# Reading a nanobody interface on acylphosphatase

The target is acylphosphatase from an unclassified Nitratiruptor, an enzyme that hydrolyzes acyl phosphates. Its site spans two helical stretches, Lys19 to Leu28 and Lys55 to Gln62, bordered by the loop residues Trp16 and Gly63 to Ala67. The binder is a 116-residue nanobody.

Target sequence: MKNCRCRVYGRVQGVWFRKFTQNIANELGVSGWVRNMPDGSVEIEASMPKNVWPKFYEAIKQGPPLARVDRIEVEDIDKSYSGGFEVVR

Starting nanobody: QVQLVESGGGLVRTGGSLRLSCAASGSTGRIVYFKWYRQAPGLQREWIATIIRKGLVLYASSVEGRFTGSRENEETVYLYLNNLEPEDTAVYYCEVFVPPPEKDYWGQGTQVTVSS

Co-folded model of the target and the binder:
Amino acid sequence: MKNCRCRVYGRVQGVWFRKFTQNIANELGVSGWVRNMPDGSVEIEASMPKNVWPKFYEAIKQGPPLARVDRIEVEDIDKSYSGGFEVVR
Amino acid sequence: QVQLVESGGGLVRTGGSLRLSCAASGSTGRIVYFKWYRQAPGLQREWIATIIRKGLVLYASSVEGRFTGSRENEETVYLYLNNLEPEDTAVYYCEVFVPPPEKDYWGQGTQVTVSS
């Protein structure tokens, strides 16, 4: 299992990034959450099979059409999620 | 309003190929993703591919390596079905997410039948 926190920087709020991320997560069987951060970035905490990680990462790096993803910081975490993938306020 | 039209289905022999298309007229803007699903008789609808941007397509494991998705323009995508097997027989559906308003749109589907 891959358990990670991702911080996504760029023009990533107000461009449907969270809905996009949730859709991708549901298709790939990723559990966790996504939220907008006060500094304009998006934060994700997610759990997935290790072979899913490259697909998930590439999708969030591309982002939805209106987004510009400049950088993603990735950190392994101890917390593990199951069930679904939620958009958090 | 968005209108979705799938086309390109048909009858093909095992090992054959087809190209499906999905045209989403009236989107007036930014389609966040195109998705392909299929539904075989008696089975639940199965996600098979999501087309995000030119060059990035996510596939279900059941079709990876045999099916190829591409985006022709902002309103049209293709799904190339190669090395078809009888198990690929299904109605193939396209779905798009088009904000605003926040809606998912579906077509009526195109039938793919693979004979042995």
């Amino acid at each position: 299992m891959k358990n990670c926190r991702c911080r996504v920087y760029g023009r990533v709020q107000g461009v449907w990034f969270r809905k996009f991320t949730q859709n991708i997560a549901n298709e790939l069987g990723v559990s966790g959450w996504v939220r907008n951060m006060p500094d304009g970035s998006v934060e994700i905490e997610a759990s997935m099979p290790k072979n899913v990680w490259p697909k998930f990462y590439e999708a969030i790096k591309q982002g939805p059409p209106l987004a510009r993803v400049d950088r993603i910081e990735v950190e392994d975490i101890d917390k593990s999620y199951s069930g679904g993938f939620e958009v958090v306020r | 309003q968005v209108q979705l039209v799938e086309s390109g289905g048909g009858l093909v022999r095992t090992g054959g190929s087809l190209r499906l298309s999905c045209a989403a007229s009236g989107s007036t803007g930014r389609i966040v993703y195109f998705k392909w699903y299929r539904q075989a008789p008696g089975l639940q609808r199965e996600w098979i591919a999501t087309i995000i941007r030119k060059g990035l397509v996510l596939y279900a494991s059941s079709v990876e390596g045999r099916f190829t998705g591409s985006r022709e323009n902002e309103e049209t995508v293709y799904l190339y079905l190669n090395n078809l097997e009888p198990e690929d027989t299904a109605v193939y559906y396209c779905e798009v997410f088009v904000p605003p308003p926040e809606k998912d749109y579906w077509g009526q589907g195109t039938q793919v039948t693979v004979s042995s």

Nothing here is measured in a lab: the structures are predictions, and each outcome comes from how the predicting model scores the interface. Numbering runs sequentially along each chain rather than following an antibody scheme. Each trial mutates the running best and is compared with it.

## CDR2 and the edge of the site

What does K54R do? Lys54, in the binder's CDR2, has no lasting contact with the target. The variant is about level by the score. Arg54 finds no partner either, so this exchange of positive side chains probably goes unfelt here.

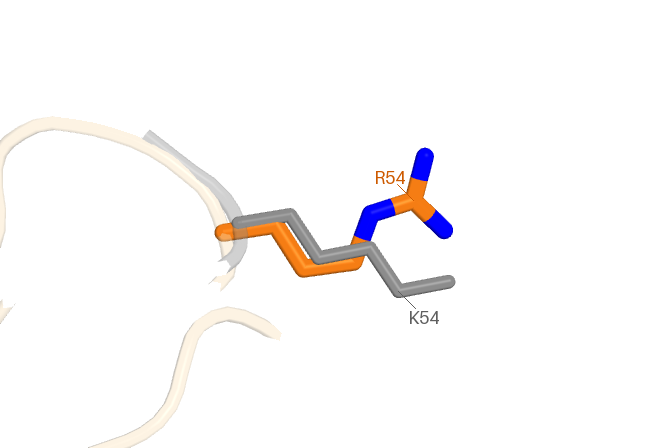
K54R, with no target residue near enough to draw; close-ups show old side chains in gray, new ones in orange and target residues in blue. Dashes in these pictures mark polar contacts in a single prediction; some don't hold up in repeat predictions, and the text doesn't count them.

How does R53Q + P99L fare? Binder Arg53 hydrogen-bonds to the backbone of target Pro64 and Pro65 and leans on Pro65, while Pro99 in CDR3 rests against target Trp16. By the model, binding is about as likely as before, so the starting design stays. Gln53 and Leu99 keep the packing, but the hydrogen bonds go, suggesting that they contribute little.

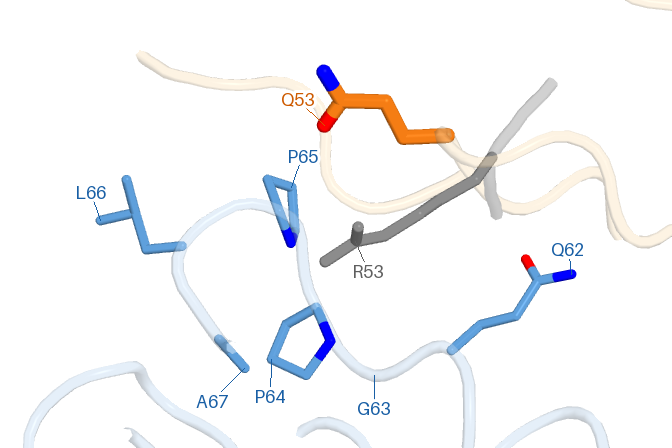
R53Q beside target residues Gln62 to Ala67.

## CDR1, CDR2 and the helical face

What comes of V32R + L58N? Binder Val32 grazes target Phe20, Pro64 and Pro65, and binder Leu58 lies against target Ile24. The pair is far inferior by the score, and the model cannot place the binder reliably. Both mutations bring polar groups to a nonpolar surface, a plausible cost, though either could be responsible.

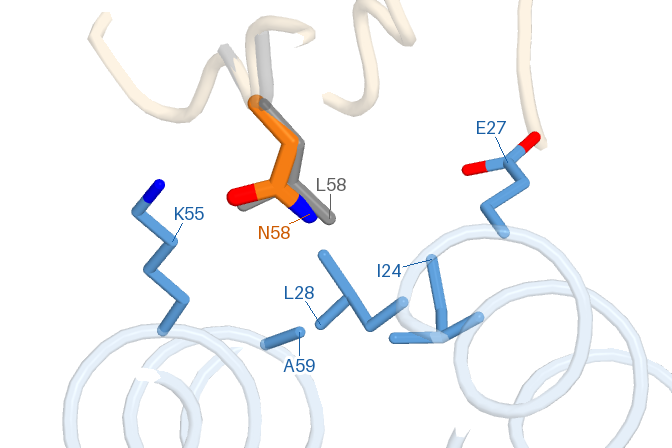
L58N, overlaid on the earlier pose, with target Ile24, Glu27, Leu28, Lys55 and Ala59.

What happens with Y33H? Tyr33 in the binder's CDR1 both covers target Asn23 and hydrogen-bonds to it. This variant is much less likely to bind, by the model, and has no dependable pose. Histidine's smaller, more polar ring may cover too little of the helix.

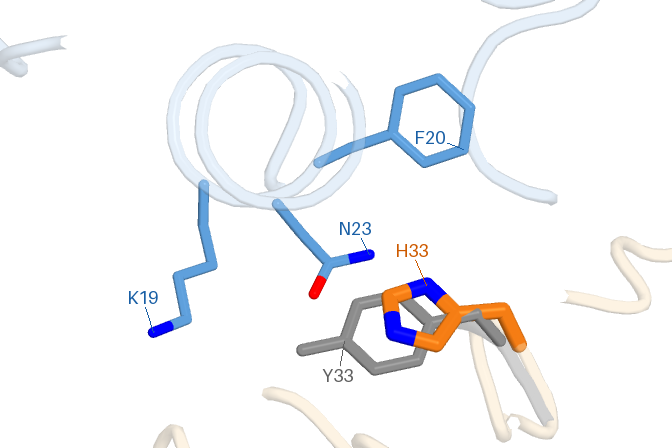
Y33H, overlaid on the earlier pose, near target Lys19, Phe20 and Asn23.

And Y33D? The same tyrosine on target Asn23 is replaced, this time by a short acid. The result is far inferior by the score, again without a trustworthy pose. Target Lys19 is nearby, but any charge attraction apparently cannot make up for losing a large ring.

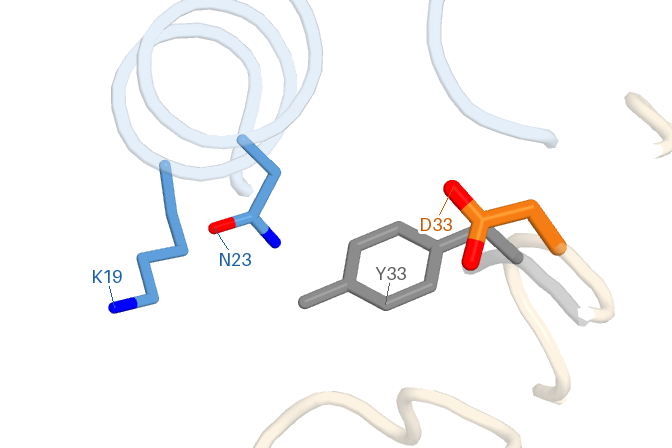
Y33D with target Lys19 and Asn23.

Where does R30M + T50S lead? Binder Arg30 only brushes target Leu66, while binder Thr50 touches and hydrogen-bonds to target Glu27. The variant is superior by the score and becomes the running best. Met30 settles against target Pro65 and Leu66, and Ser50 keeps the hydrogen bond without the packing. Binder Arg53 and the Gly55 backbone also gain contacts with target Gln62. Methionine plausibly suits the nonpolar loop, but the trial does not separate the two mutations.

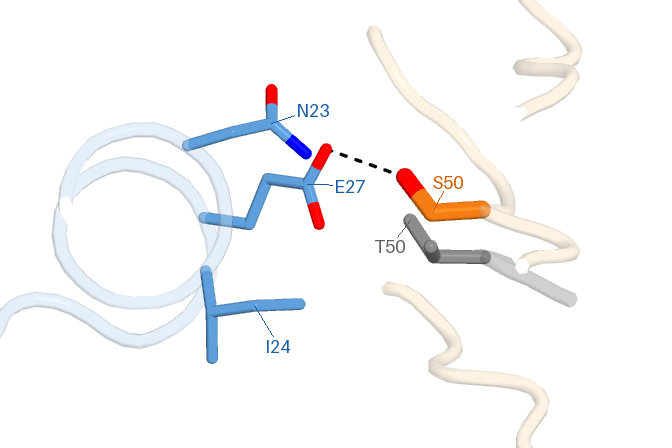
T50S facing target Asn23, Ile24 and Glu27.

## Around Trp16 and Gln62

What is the effect of L56I + F97T? Binder Leu56 sits against target Ala59 and Gln62, and Phe97 in CDR3 against target Trp16 and Lys19. By the model, binding becomes far less likely, and the placement is uncertain. Losing the aromatic ring, reshaping position 56, or both may be the cause.

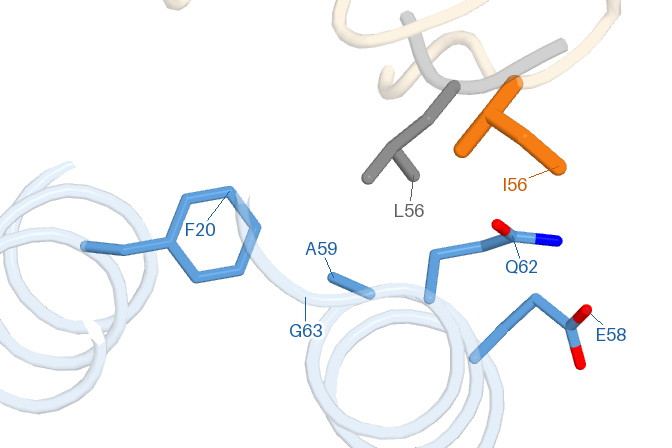
L56I among target Phe20, Glu58, Ala59, Gln62 and Gly63.

How does P99Y compare? Binder Pro99 rests on target Trp16. The score is essentially unchanged, and proline stays. Tyr99 reaches target Val15, Trp16 and Leu66, and binder Val32 gains packing. However, binder Arg53 and Gly55 lose their new contacts with target Gln62, and Phe97 leaves target Lys19. The gains and losses may cancel.

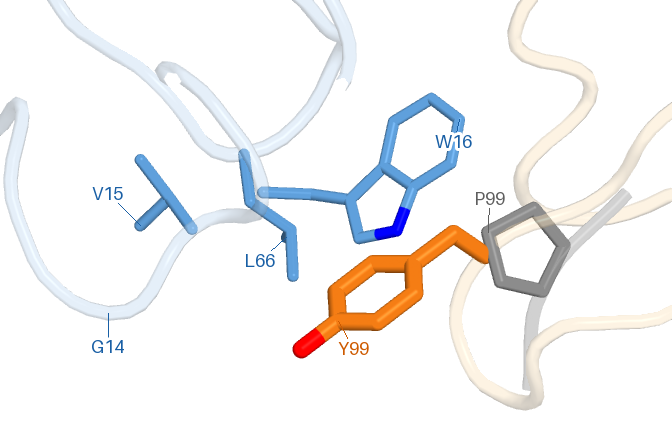
P99Y near target Gly14, Val15, Trp16 and Leu66, with the old binder overlaid on the new pose.

What does L56I do alone? Binder Leu56 again starts against target Ala59 and Gln62. This variant is inferior by the score. Ile56 keeps Gln62 but loses Ala59, and binder Arg53 and Gly55 give up contacts with Gln62, though Val32 gains target Pro65. Isoleucine branches closer to the backbone than leucine, which may fit this helix less well.

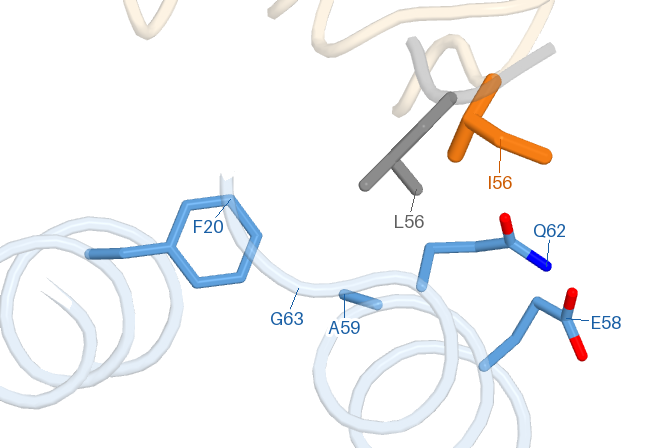
L56I with target Phe20, Glu58, Ala59, Gln62 and Gly63.

## The proline loop and its neighbors

What follows from R53Y? Binder Arg53 now hydrogen-bonds to the backbone of target Gln62 and Gly63 and lies along Gln62. The variant is more likely to bind, by the model, and is carried forward. Tyr53 lies on target Pro65, while binder Val32, Ile52 and Leu56 pick up target Pro65, Ile24 and Glu58, respectively. Closer nonpolar packing seems to outweigh the lost hydrogen bonds, including the one from binder Gly55.

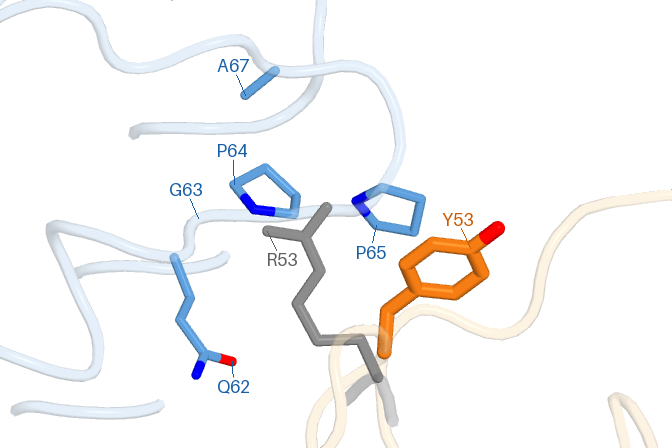
R53Y beside target Gln62, Gly63, Pro64, Pro65 and Ala67.

How does P99L fare by itself? Binder Pro99 still touches target Trp16. By the score, the variant is far inferior. Leu99 keeps that contact and binder Tyr33 gains target Phe20, so the contacts do not explain the drop. The same mutation was tolerated alongside R53Q in the starting design, so its effect appears to depend on context.

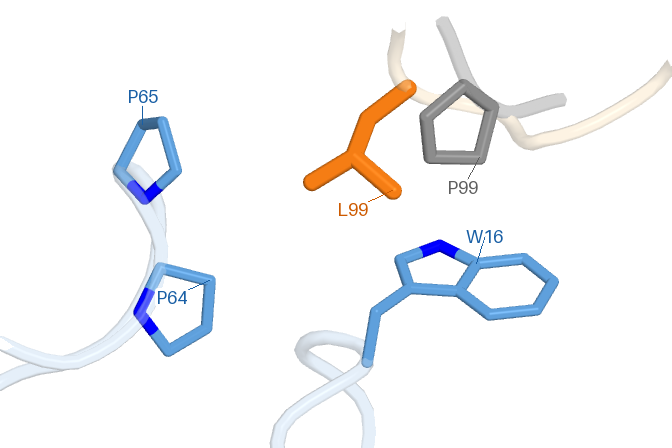
P99L near target Trp16, Pro64 and Pro65.

What about G55Y + Y59R? Binder Gly55 and Tyr59 only skim target Gln62 and Lys55, respectively. The model finds the variant much less likely to bind and offers no reliable pose. The CDR2 turn may need glycine's flexibility, or arginine may be repelled by target Lys55; neither idea is tested alone.

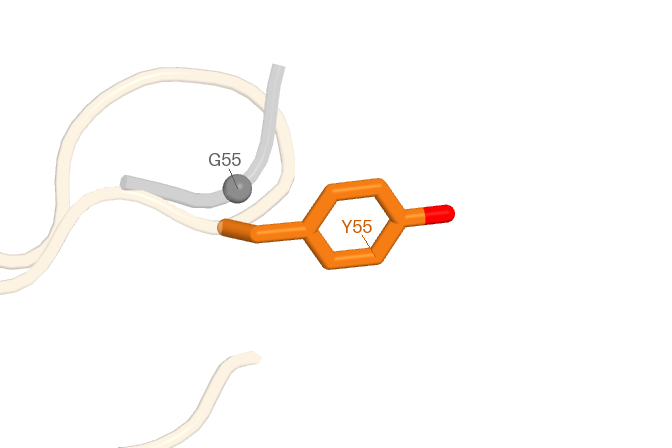
G55Y, with no target residue close enough to be drawn.

What does Y53P bring? Binder Tyr53 rests on target Pro65. Proline is superior by the score, giving a new running best. Pro53 touches the same residue, so the contacts offer no clear reason. Its ring restricts the backbone and may hold CDR2 in a useful shape.

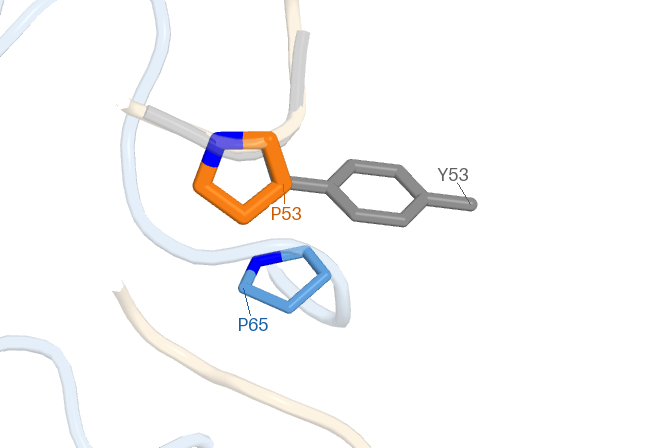
Y53P next to target Pro65.

## Across both helices

How does Y33W + L56V + P99L turn out? Binder Tyr33 covers target Asn23, and Pro99 meets target Trp16. Binder Leu56 lies on target Glu58 and Ala59, its backbone hydrogen-bonded to Gln62. The combination is far inferior by the score. Trp33 adds target Phe20 and Leu99 keeps Trp16, but Val56 touches Glu58 and Gln62 without Ala59 or the hydrogen bond. Binder Val32 and Phe97 lose target Phe20 and Trp16, respectively. Earlier single mutations make positions 56 and 99 suspects, leaving tryptophan's own effect open.

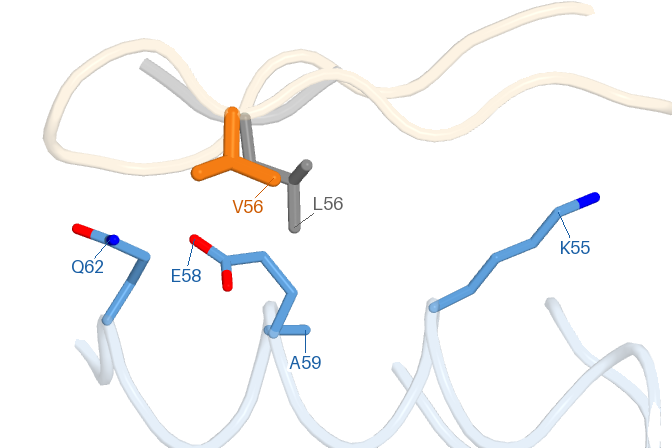
L56V with target Lys55, Glu58, Ala59 and Gln62.

What results from I31S + Y33N + F97Y? Binder Ile31 grazes target Pro65, Tyr33 covers target Asn23, and Phe97 meets target Trp16 and Lys19. Binding is far less likely, by the model, which settles on no convincing pose. Asparagine fits the pattern of smaller polar residues doing poorly at position 33, although the other mutations may contribute.

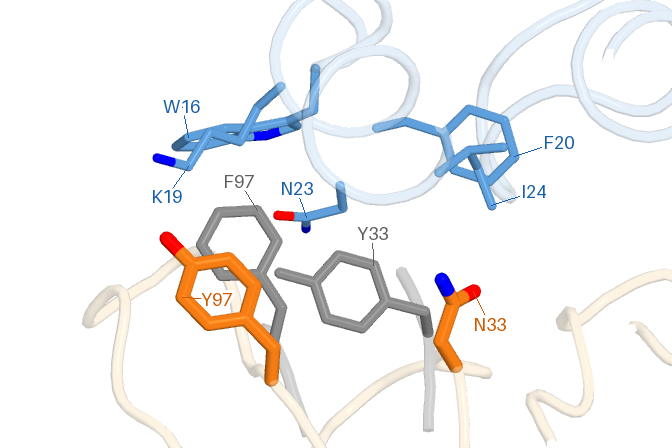
F97Y and Y33N near target Trp16, Lys19, Phe20, Asn23 and Ile24.

And S50G + L56A + Y59F? Binder Ser50 hydrogen-bonds to target Glu27, Leu56 holds its place on target Glu58, Ala59 and Gln62, and Tyr59 skims target Lys55. The score marks this variant as far inferior. Gly50 cannot make the side-chain hydrogen bond, Ala56 keeps only its backbone bond, and Phe59 stays peripheral. Binder Val32 also leaves target Pro65, while Lys54 gains a bond to the target Pro64 backbone. Trimming side chains from both helices probably costs too much.

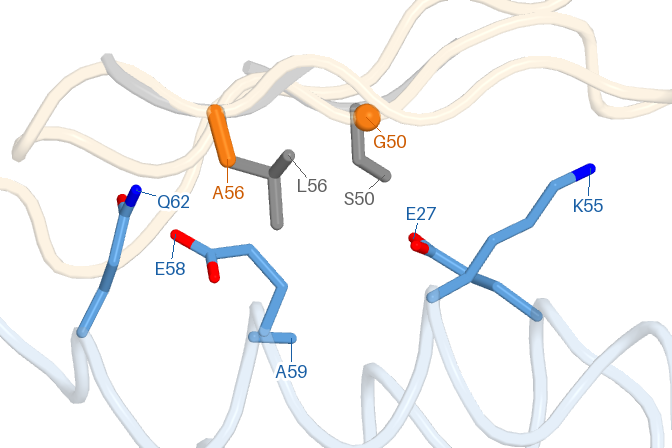
L56A and S50G facing target Glu27, Lys55, Glu58, Ala59 and Gln62.

What does Y33W + S50T + K54R do? Binder Tyr33 covers target Asn23, and Ser50 bonds to target Glu27. Binder Lys54 by now touches target Gln62 and Pro65 and hydrogen-bonds to the backbone of Gln62 and Ala67. This variant is more likely to bind, by the model, and becomes the running best.

Trp33 spreads over target Lys19, Phe20 and Asn23. Thr50 restores packing against target Glu27, though binder Lys35 loses its own. Arg54 extends the hydrogen bonding to the backbone of target Gly63, Pro64 and Pro65. Arginine's several donors suit a loop lined with carbonyls, and may matter now because position 54, unlike at the start, reaches it. No single mutation can take the credit.

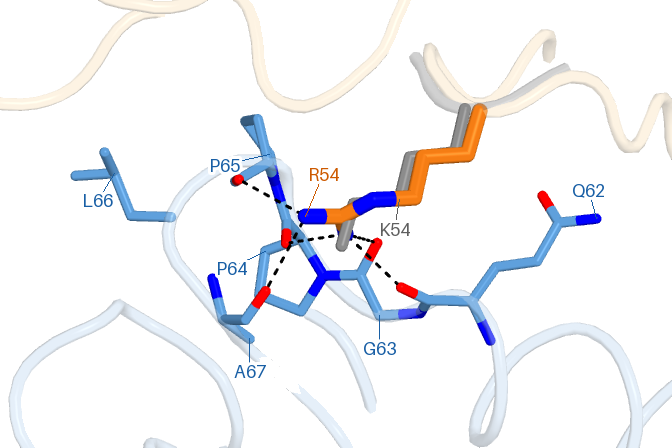
K54R beside target Gln62, Gly63, Pro64, Pro65, Leu66 and Ala67.

How does L56V compare alone? Binder Leu56 lies on target Glu58 and Ala59, with its backbone bond to Gln62. Valine is inferior by the score. It touches Glu58 and Gln62 but loses Ala59 and that bond, and binder Arg54 releases target Gly63. As with isoleucine, branching near the backbone seems to keep the side chain from reaching Ala59.

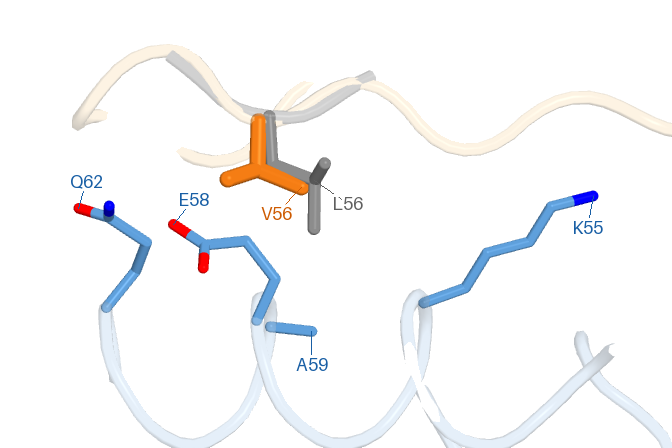
L56V against target Lys55, Glu58, Ala59 and Gln62.

What comes of P53Y + L56V + E102G? Binder Pro53 now has no persistent target contact, and Leu56 sits as before. Glu102 in CDR3 touches target Trp16 and Lys19, forming a salt bridge with the lysine. By the model, the variant is much less likely to bind. Tyr53 regains target Pro65, but Val56 again loses Ala59 and the backbone bond, and Gly102 only brushes Trp16. The lost salt bridge and a looser CDR2 may add to valine's cost.

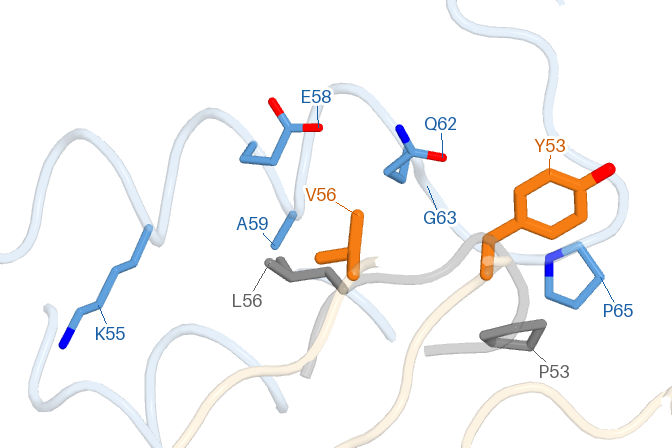
L56V and P53Y near target Lys55, Glu58, Ala59, Gln62, Gly63 and Pro65.

## The whole interface

The overall best comes from Y33W + S50T + K54R. It differs from the start by R30M + Y33W + R53P + K54R, with position 50 back to threonine. It is far superior to the start by the score, and its predicted interface is confident.

Final nanobody: QVQLVESGGGLVRTGGSLRLSCAASGSTGMIVWFKWYRQAPGLQREWIATIIPRGLVLYASSVEGRFTGSRENEETVYLYLNNLEPEDTAVYYCEVFVPPPEKDYWGQGTQVTVSS

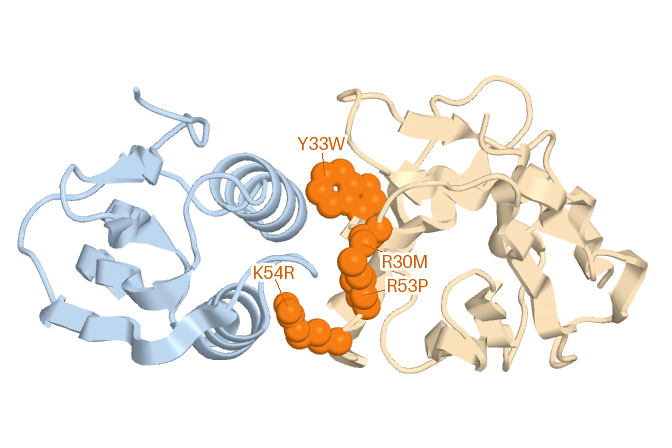
The final complex, with the target pale blue, the binder pale orange and side chains that differ from the start as orange spheres.

## What this target wants from a binder

Over target Lys19, Phe20 and Asn23, the predictions favor a large aromatic residue at binder position 33, tyrosine or tryptophan. Beside it, target Glu27 pairs with binder Lys35 and a small hydroxyl side chain at 50. Binder Ile52 and Leu58 cover the nonpolar patch around target Ile24, and leucine at 56 is the favored fit against target Ala59.

At the target's proline loop, the best design offers nonpolar Met30 and Val32, with Arg54 donating hydrogen bonds to the backbone. Proline is preferred at 53, perhaps for loop shape. Around target Trp16 and Lys19, the design keeps Phe97, Pro99 and acidic Glu102, while framework Glu64 pairs with target Lys55. Several of these choices rest only on combined mutations or modelled contacts.

The predictions disfavor smaller polar residues at 33, isoleucine or valine at 56 and, in the later designs, leucine at 99. More tentatively, they argue against polar groups on the nonpolar patches and against stripping away the side chains that meet target Glu27 and Lys19.